Replacements in a minibinder against a hemerythrin family protein

The binder covers a largely acidic helical surface of its target, a hemerythrin family protein from an Alphaproteobacteria bacterium, with aromatic side chains alongside and the target's N-terminal tail nearby.

Target sequence: MFGLSKLFAAPEPPAKASDDFMPWLDSYKLGIRAIDADHRTLFDLVNSFERSVRMKESTAQVAVTLDALESYVAEHFAREEKYLEVAKYPATEAHKVLHRDLEQDIKDYRQDYLDMPEDFDTDEFLRFLSDWLKDHIQSEDLAYVPFVKGAKES

Starting binder, 88 residues: MSDEEKLRFYLGMVDRKLGRLKRFHKNGFITGDEFAEELKAARGSYNELYEEYGKDNPKLRALIPEQLLINIEEAIEEAKVAAVEEAQ

Structure prediction before any mutation:
Amino acid sequence: MFGLSKLFAAPEPPAKASDDFMPWLDSYKLGIRAIDADHRTLFDLVNSFERSVRMKESTAQVAVTLDALESYVAEHFAREEKYLEVAKYPATEAHKVLHRDLEQDIKDYRQDYLDMPEDFDTDEFLRFLSDWLKDHIQSEDLAYVPFVKGAKES
Amino acid sequence: MSDEEKLRFYLGMVDRKLGRLKRFHKNGFITGDEFAEELKAARGSYNELYEEYGKDNPKLRALIPEQLLINIEEAIEEAKVAAVEEAQ
Repeated sequence: MFGLSKLFAAPEPPAKASDDFMPWLDSYKLGIRAIDADHRTLFDLVNSFERSVRMKESTAQVAVTLDALESYVAEHFAREEKYLEVAKYPATEAHKVLHRDLEQDIKDYRQDYLDMPEDFDTDEFLRFLSDWLKDHIQSEDLAYVPFVKGAKES
Repeated sequence: MSDEEKLRFYLGMVDRKLGRLKRFHKNGFITGDEFAEELKAARGSYNELYEEYGKDNPKLRALIPEQLLINIEEAIEEAKVAAVEEAQ
């Protein structure tokens, strides 16, 4: 009863199209199937972390979502960077620097959570990560699209 | 959790915050003014740890590296310079 009470009493968020913290939108698609699938998966993993915290799951359960997010970010960046290398994208090395910085930031936030979960600033992390992903996809990743698509056509 | 364990965890959090703020500013997520403000807060956190754990306890004080404070203060000066340049 208590958990059902809370669910019924909670107001719907303004974004009624999805209950996700970070809803996936067609506007994020770059038109590169493997990359778009990865980006969608990253959004899903952020939403899984947010949901785990909001539902007050255990420290261990929340840590599993952070581990999954950290691991997938590294896998996705490795795949994306291979596309850039094959395409000979001129700004590949600068792009990689941004990727290493995010990997370090996620690693640092994860350690902060593991060390002191009660003091962890979940809102700061979620705001940072969501802003980073949206901006990176719609600016830095968008810039490489002509090169990656051009390489595939040649 | 022992005072020693708490101190080690909190110092780690301050050090990671310093690294994160440097990356945030480098990547354009925060301005030089915002960077300086957050760094001053991080210095405050360091000083609170020194007061709470280190001031009257030489064993715990030995775990609080002055180099971390120096690094934060150097970053504050860098942030102030950046804020002046961004205002121009």

All structures and outcomes here are computed: binding is predicted by evaluating modelled interfaces, with nothing measured. Each mutant is built on the best design so far, called the reference, and compared with it.

1. The first mutant is F to L at position 9, in binder helix 1, where the phenyl ring rests against target D115 and M116. The predicted verdict is a gain. L9 keeps both partners, although binder M1 loses touch with target M116. A smaller aliphatic group may fit more easily beside the methionine. This mutant becomes the reference.

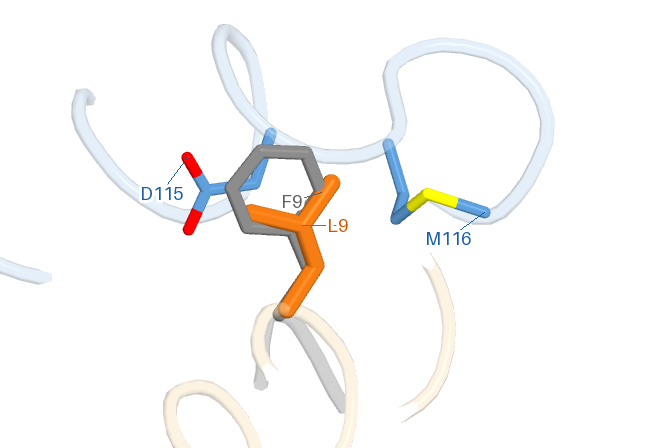
F to L at position 9 beside target D115 and M116, with the old side chain gray, the new one orange and target residues blue. Throughout, dashed lines are the polar contacts of just the one model drawn; the text follows the consensus of the predictions, so the two can differ.

2. Next is R to Y at position 16, in helix 1. The arginine lies against target D108 and Q111 and forms salt bridges with D112 and D115. Versus the reference, this mutant is predicted to bind far worse. It has no reliable modelled pose, so its contacts are unknown. Tyrosine presumably cannot stand in for a flexible, positive side chain among aspartates. R16 stays.

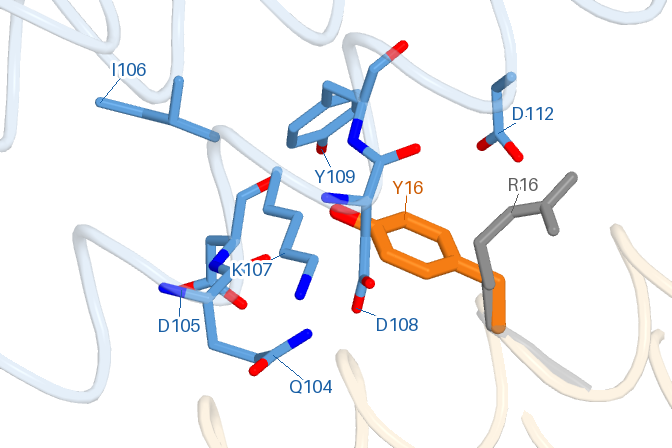
R to Y at position 16, laid onto the earlier pose, near target D105, D108, Y109 and D112.

3. This mutant combines L to N at position 9, F to W at position 35 and E to I at position 52. L9 touches target D115 and M116, while the other two, in helix 2, make no lasting target contact. Predicted binding improves greatly. N9 keeps those partners and adds a hydrogen bond to the D115 backbone, while W35 and I52 remain off the interface. Binder M1 regains target M116, and binder K17 loses its salt bridge to target E124. The hydrogen bond is a plausible contributor, but the credit cannot be divided. All three replacements enter the reference.

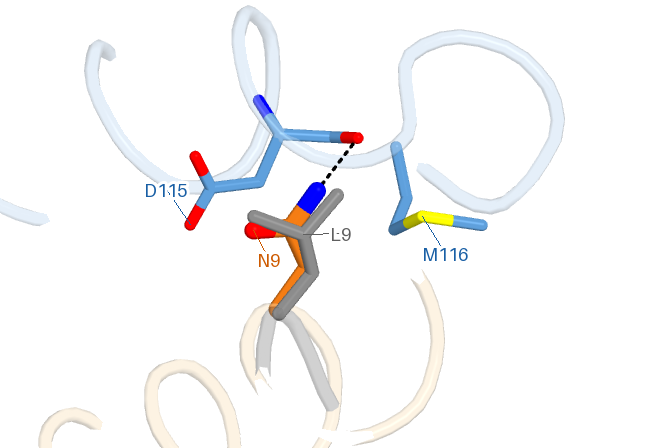
L to N at position 9, with target D115 and M116.

4. G to R at position 28 changes a residue in the loop after helix 1 that has no regular contact with the target. Here the prediction is parity with the reference. The arginine finds no partner either, which suggests that positive charge needs suitable placement to help, even on an acidic target. G28 is kept.

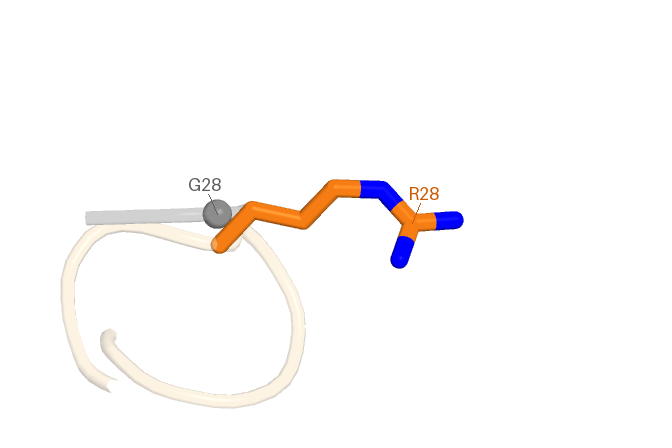
G to R at position 28, with no target residue close enough to draw.

5. Here the replacements are N to K at position 9, F to L at position 24 and Y to F at position 53. N9 hydrogen bonds to the target's D115 backbone, F24 in helix 1 touches target L4 and F128, and Y53 in helix 2 is off the interface. For this mutant, computed binding is lower. K9 still touches D115 and M116 but lacks the hydrogen bond, L24 retains only F128, and F53 gains nothing. Binder F29 also loses target F128, while binder R20 picks up D108. The missing bond and thinner aromatic packing could each matter, and the reference stands.

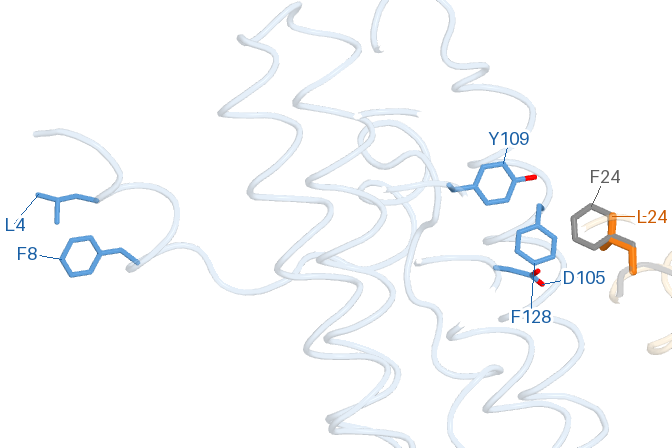
F to L at position 24, among target L4, F8, Y109 and F128.

6. L to E at position 49 replaces a helix 2 leucine that only grazes target F2. The computed verdict is a loss. The glutamate holds no target contact. A carboxylate is a poor neighbour for a phenyl ring, and it may also disturb the binder's own packing. L49 stays.

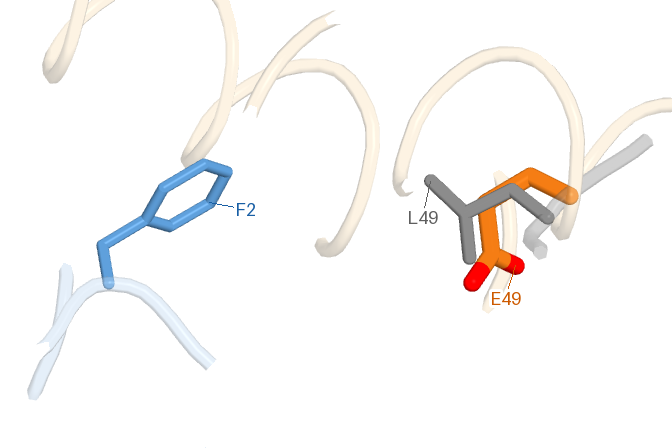
L to E at position 49, near target F2.

7. L to A at position 21 shortens a helix 1 side chain that brushes target L4. Against the reference, the mutant is expected to bind worse. Alanine no longer reaches the target, but so faint a contact is a weak explanation for the drop. L21 is retained.

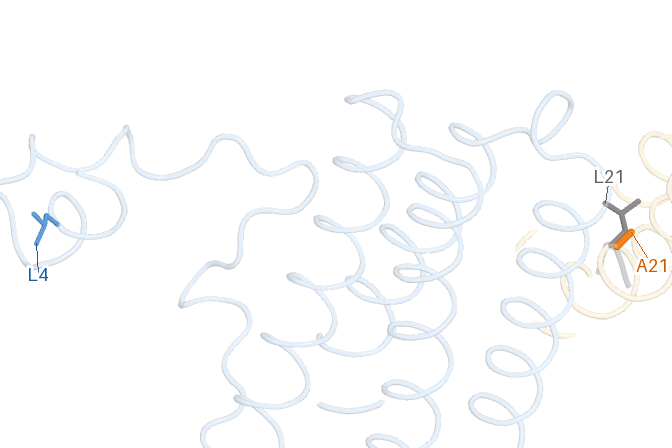
L to A at position 21, near target L4.

8. F to H at position 29 alters a loop residue that sits against target F128 and W132. Modelled binding suffers. Histidine only skims those rings, and its smaller, more polar side chain probably covers this hydrophobic patch less well. F29 stays.

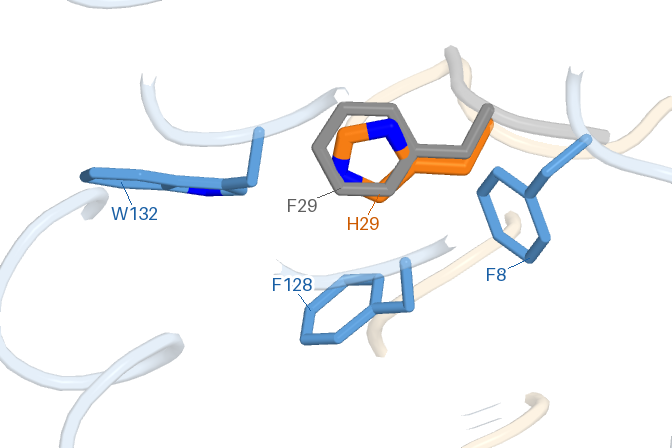
F to H at position 29, with target F8, F128 and W132.

9. N to H at position 9 replaces the amide that hydrogen bonds to the target's D115 backbone and touches D115 and M116. The predicted result is a large loss relative to the reference. H9 keeps the packing but not the bond. With nothing else changed, this supports a real role for asparagine. Since leucine also beat phenylalanine, the site may additionally dislike rings. N9 is kept.

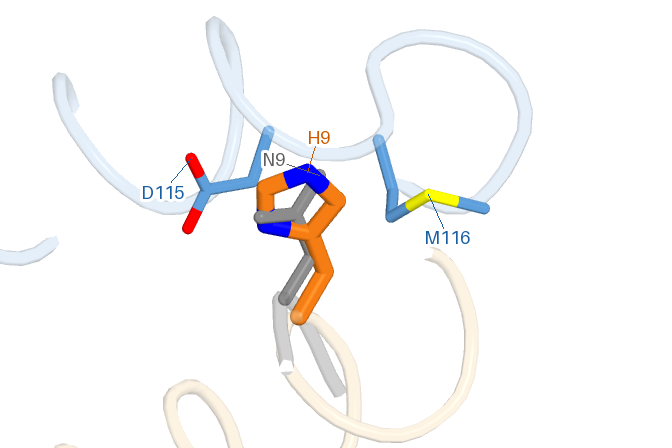
N to H at position 9, beside target D115 and M116.

10. N to F at position 47 changes a helix 2 residue with no persistent target contact. For this replacement, predicted binding is higher. F47 does not engage the target either, so the contacts leave the gain unexplained, though an effect on the binder's own fold is possible. This mutant becomes the reference.

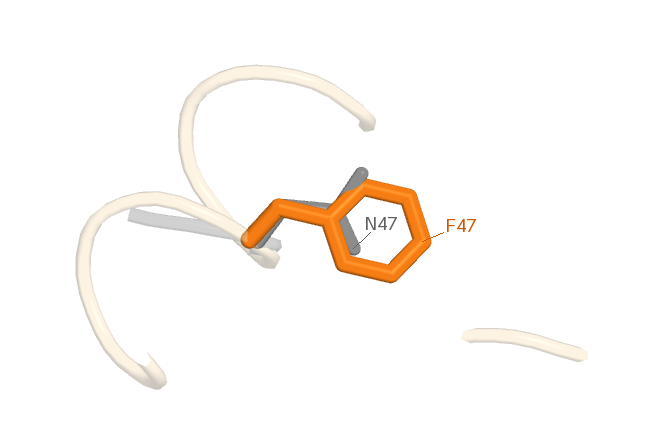
N to F at position 47, with no target residue within drawing range.

11. This mutant carries R to L at position 20, R to H at position 23 and L to K at position 49. In helix 1, R20 lies against target Y109, hydrogen bonds to it and forms a salt bridge with D112. R23 touches target D101 and Q104 and pairs with D105 and D108. L49 has no lasting target contact in this reference. The computed verdict is a heavy loss, and no dependable pose emerges. Removing the arginines from the acidic surface is the likeliest cause, though no single replacement can be blamed. None is kept.

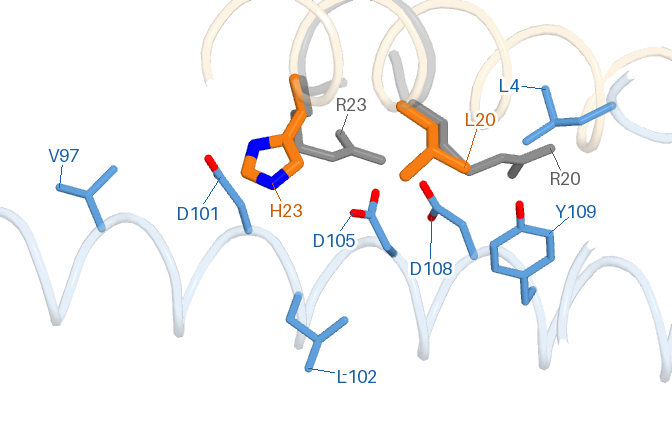
R to L at position 20 and R to H at position 23, laid onto the earlier pose, near target D101, D105, D108 and Y109.

12. L to G at position 21 removes a side chain that now rests on target L4. The mutant is predicted to bind about as well as the reference. G21 makes no contact, binder F24 trades target L4 for Y109, and binder R20 loses its hydrogen bond to Y109. The contacts do not explain why glycine is tolerated when alanine, on an earlier reference, was not. L21 stays.

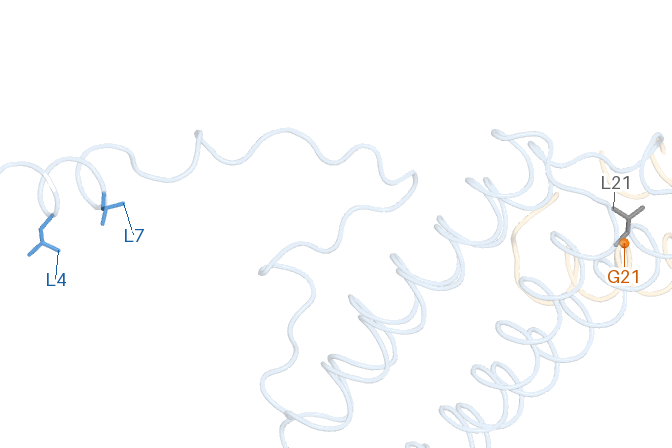
L to G at position 21, near target L4 and L7.

13. E to N at position 38 changes a helix 2 residue lying against target L7. Predicted binding is essentially unaffected. N38 keeps that contact, and binder K17 recovers its salt bridge to target E124. The charge at position 38 seems to matter little, and E38 remains.

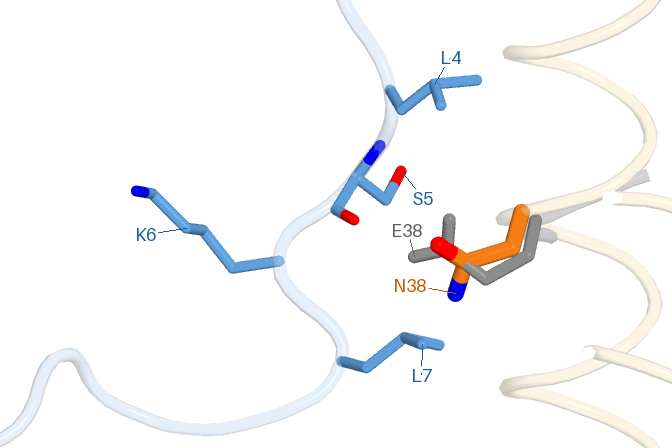
E to N at position 38, beside target L4, S5, K6 and L7.

14. E to Y at position 38 puts a ring in place of the same glutamate on target L7. The modelled result is roughly level with the reference. Y38 touches L7 and adds a hydrogen bond to its backbone, but a bond to a possibly mobile tail may be worth little. E38 is again kept.

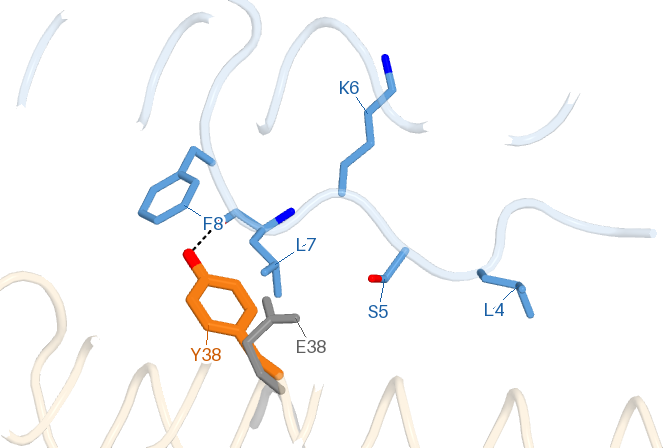
E to Y at position 38, beside the target stretch from L4 to F8.

15. Three replacements fall in helix 1: R to T at position 16, R to L at position 20 and R to L at position 23. Together these arginines form salt bridges with target D105, D108, D112 and D115, and also contact D101, Q104, Y109 and Q111. Computed binding is far lower, and the mutant cannot be placed on the target with any certainty. As with mutants 2 and 11, the likely reason is lost charge pairing. The arginines stay.

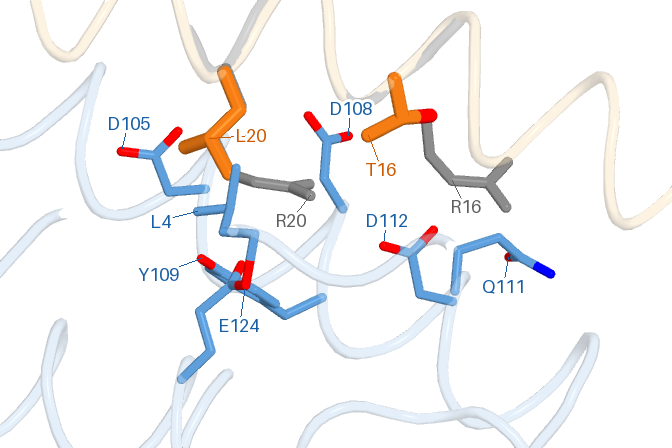
R to L at position 20 and R to T at position 16, laid onto the earlier pose, near target D105, D108, Y109 and D112.

16. E to M at position 48 changes a helix 2 residue with no stable target contact. The predicted verdict is a large loss. M48 has no partner either, yet the binder shifts on the target, and the local contacts do not show why. E48 is retained.

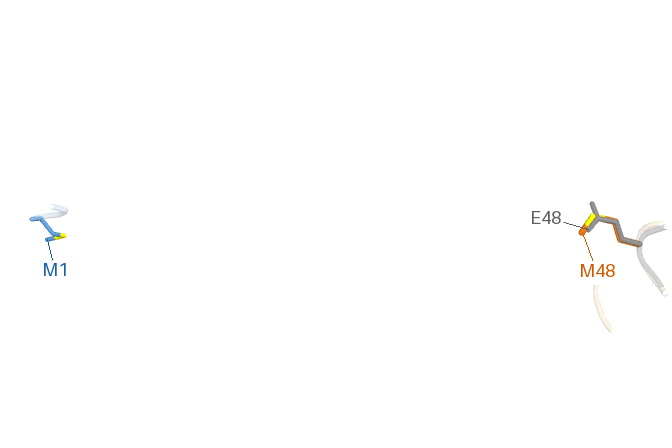
E to M at position 48, near target M1.

17. V to M at position 14 lengthens a helix 1 side chain that touches target F2. Versus the reference, the mutant is expected to bind about equally well. Methionine loses the F2 contact, which suggests that this contact contributes little. V14 stays.

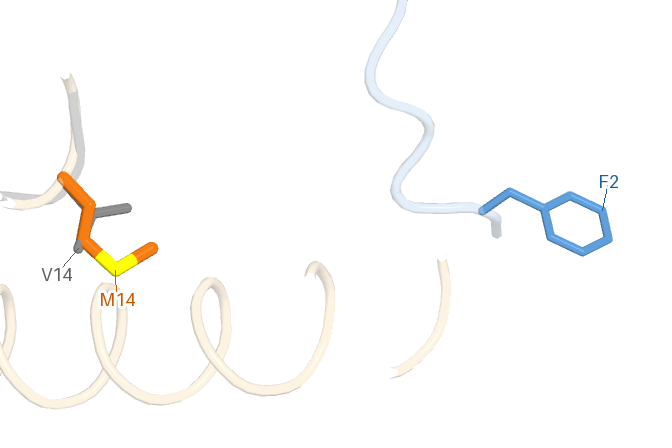
V to M at position 14, near target F2.

The best design overall is mutant 10, which has a confidently modelled interface and is predicted to bind far better than the start. Its net replacements are F to N at position 9, F to W at position 35, N to F at position 47 and E to I at position 52.

Final sequence: MSDEEKLRNYLGMVDRKLGRLKRFHKNGFITGDEWAEELKAARGSYFELYEIYGKDNPKLRALIPEQLLINIEEAIEEAKVAAVEEAQ

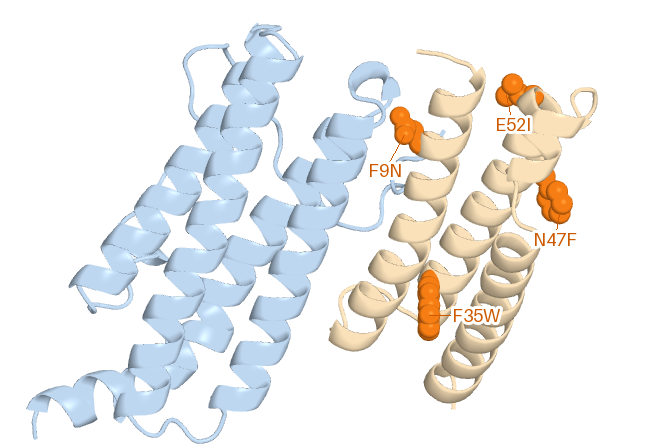
The final complex, with the target pale blue, the binder pale orange and side chains that differ from the start as orange spheres.

For this target, the predictions favor a binder helix that presents R16, R20 and R23 to the target's aspartates from D105 to D115. Only R16 is tested alone, but every mutant that removes any of them fares far worse. At one end of that row, position 9 does best with a compact asparagine that can hydrogen bond to the D115 backbone. At the other, the predictions favor F29 against target F128 and W132, and probably F24 beside it. Binder Y10 on target D119, M13 on M116, and K26 and N27 on D101 also line the interface but are untested.

Positions 14 and 38, facing the target's tail, tolerate the replacements tried, while position 21 gives mixed results. The things to avoid are stripping the arginines, a ring at position 9, histidine at 29 and glutamate at 49. Positions without target contacts also need checking, since the predictions favor phenylalanine at 47 and strongly disfavor methionine at 48.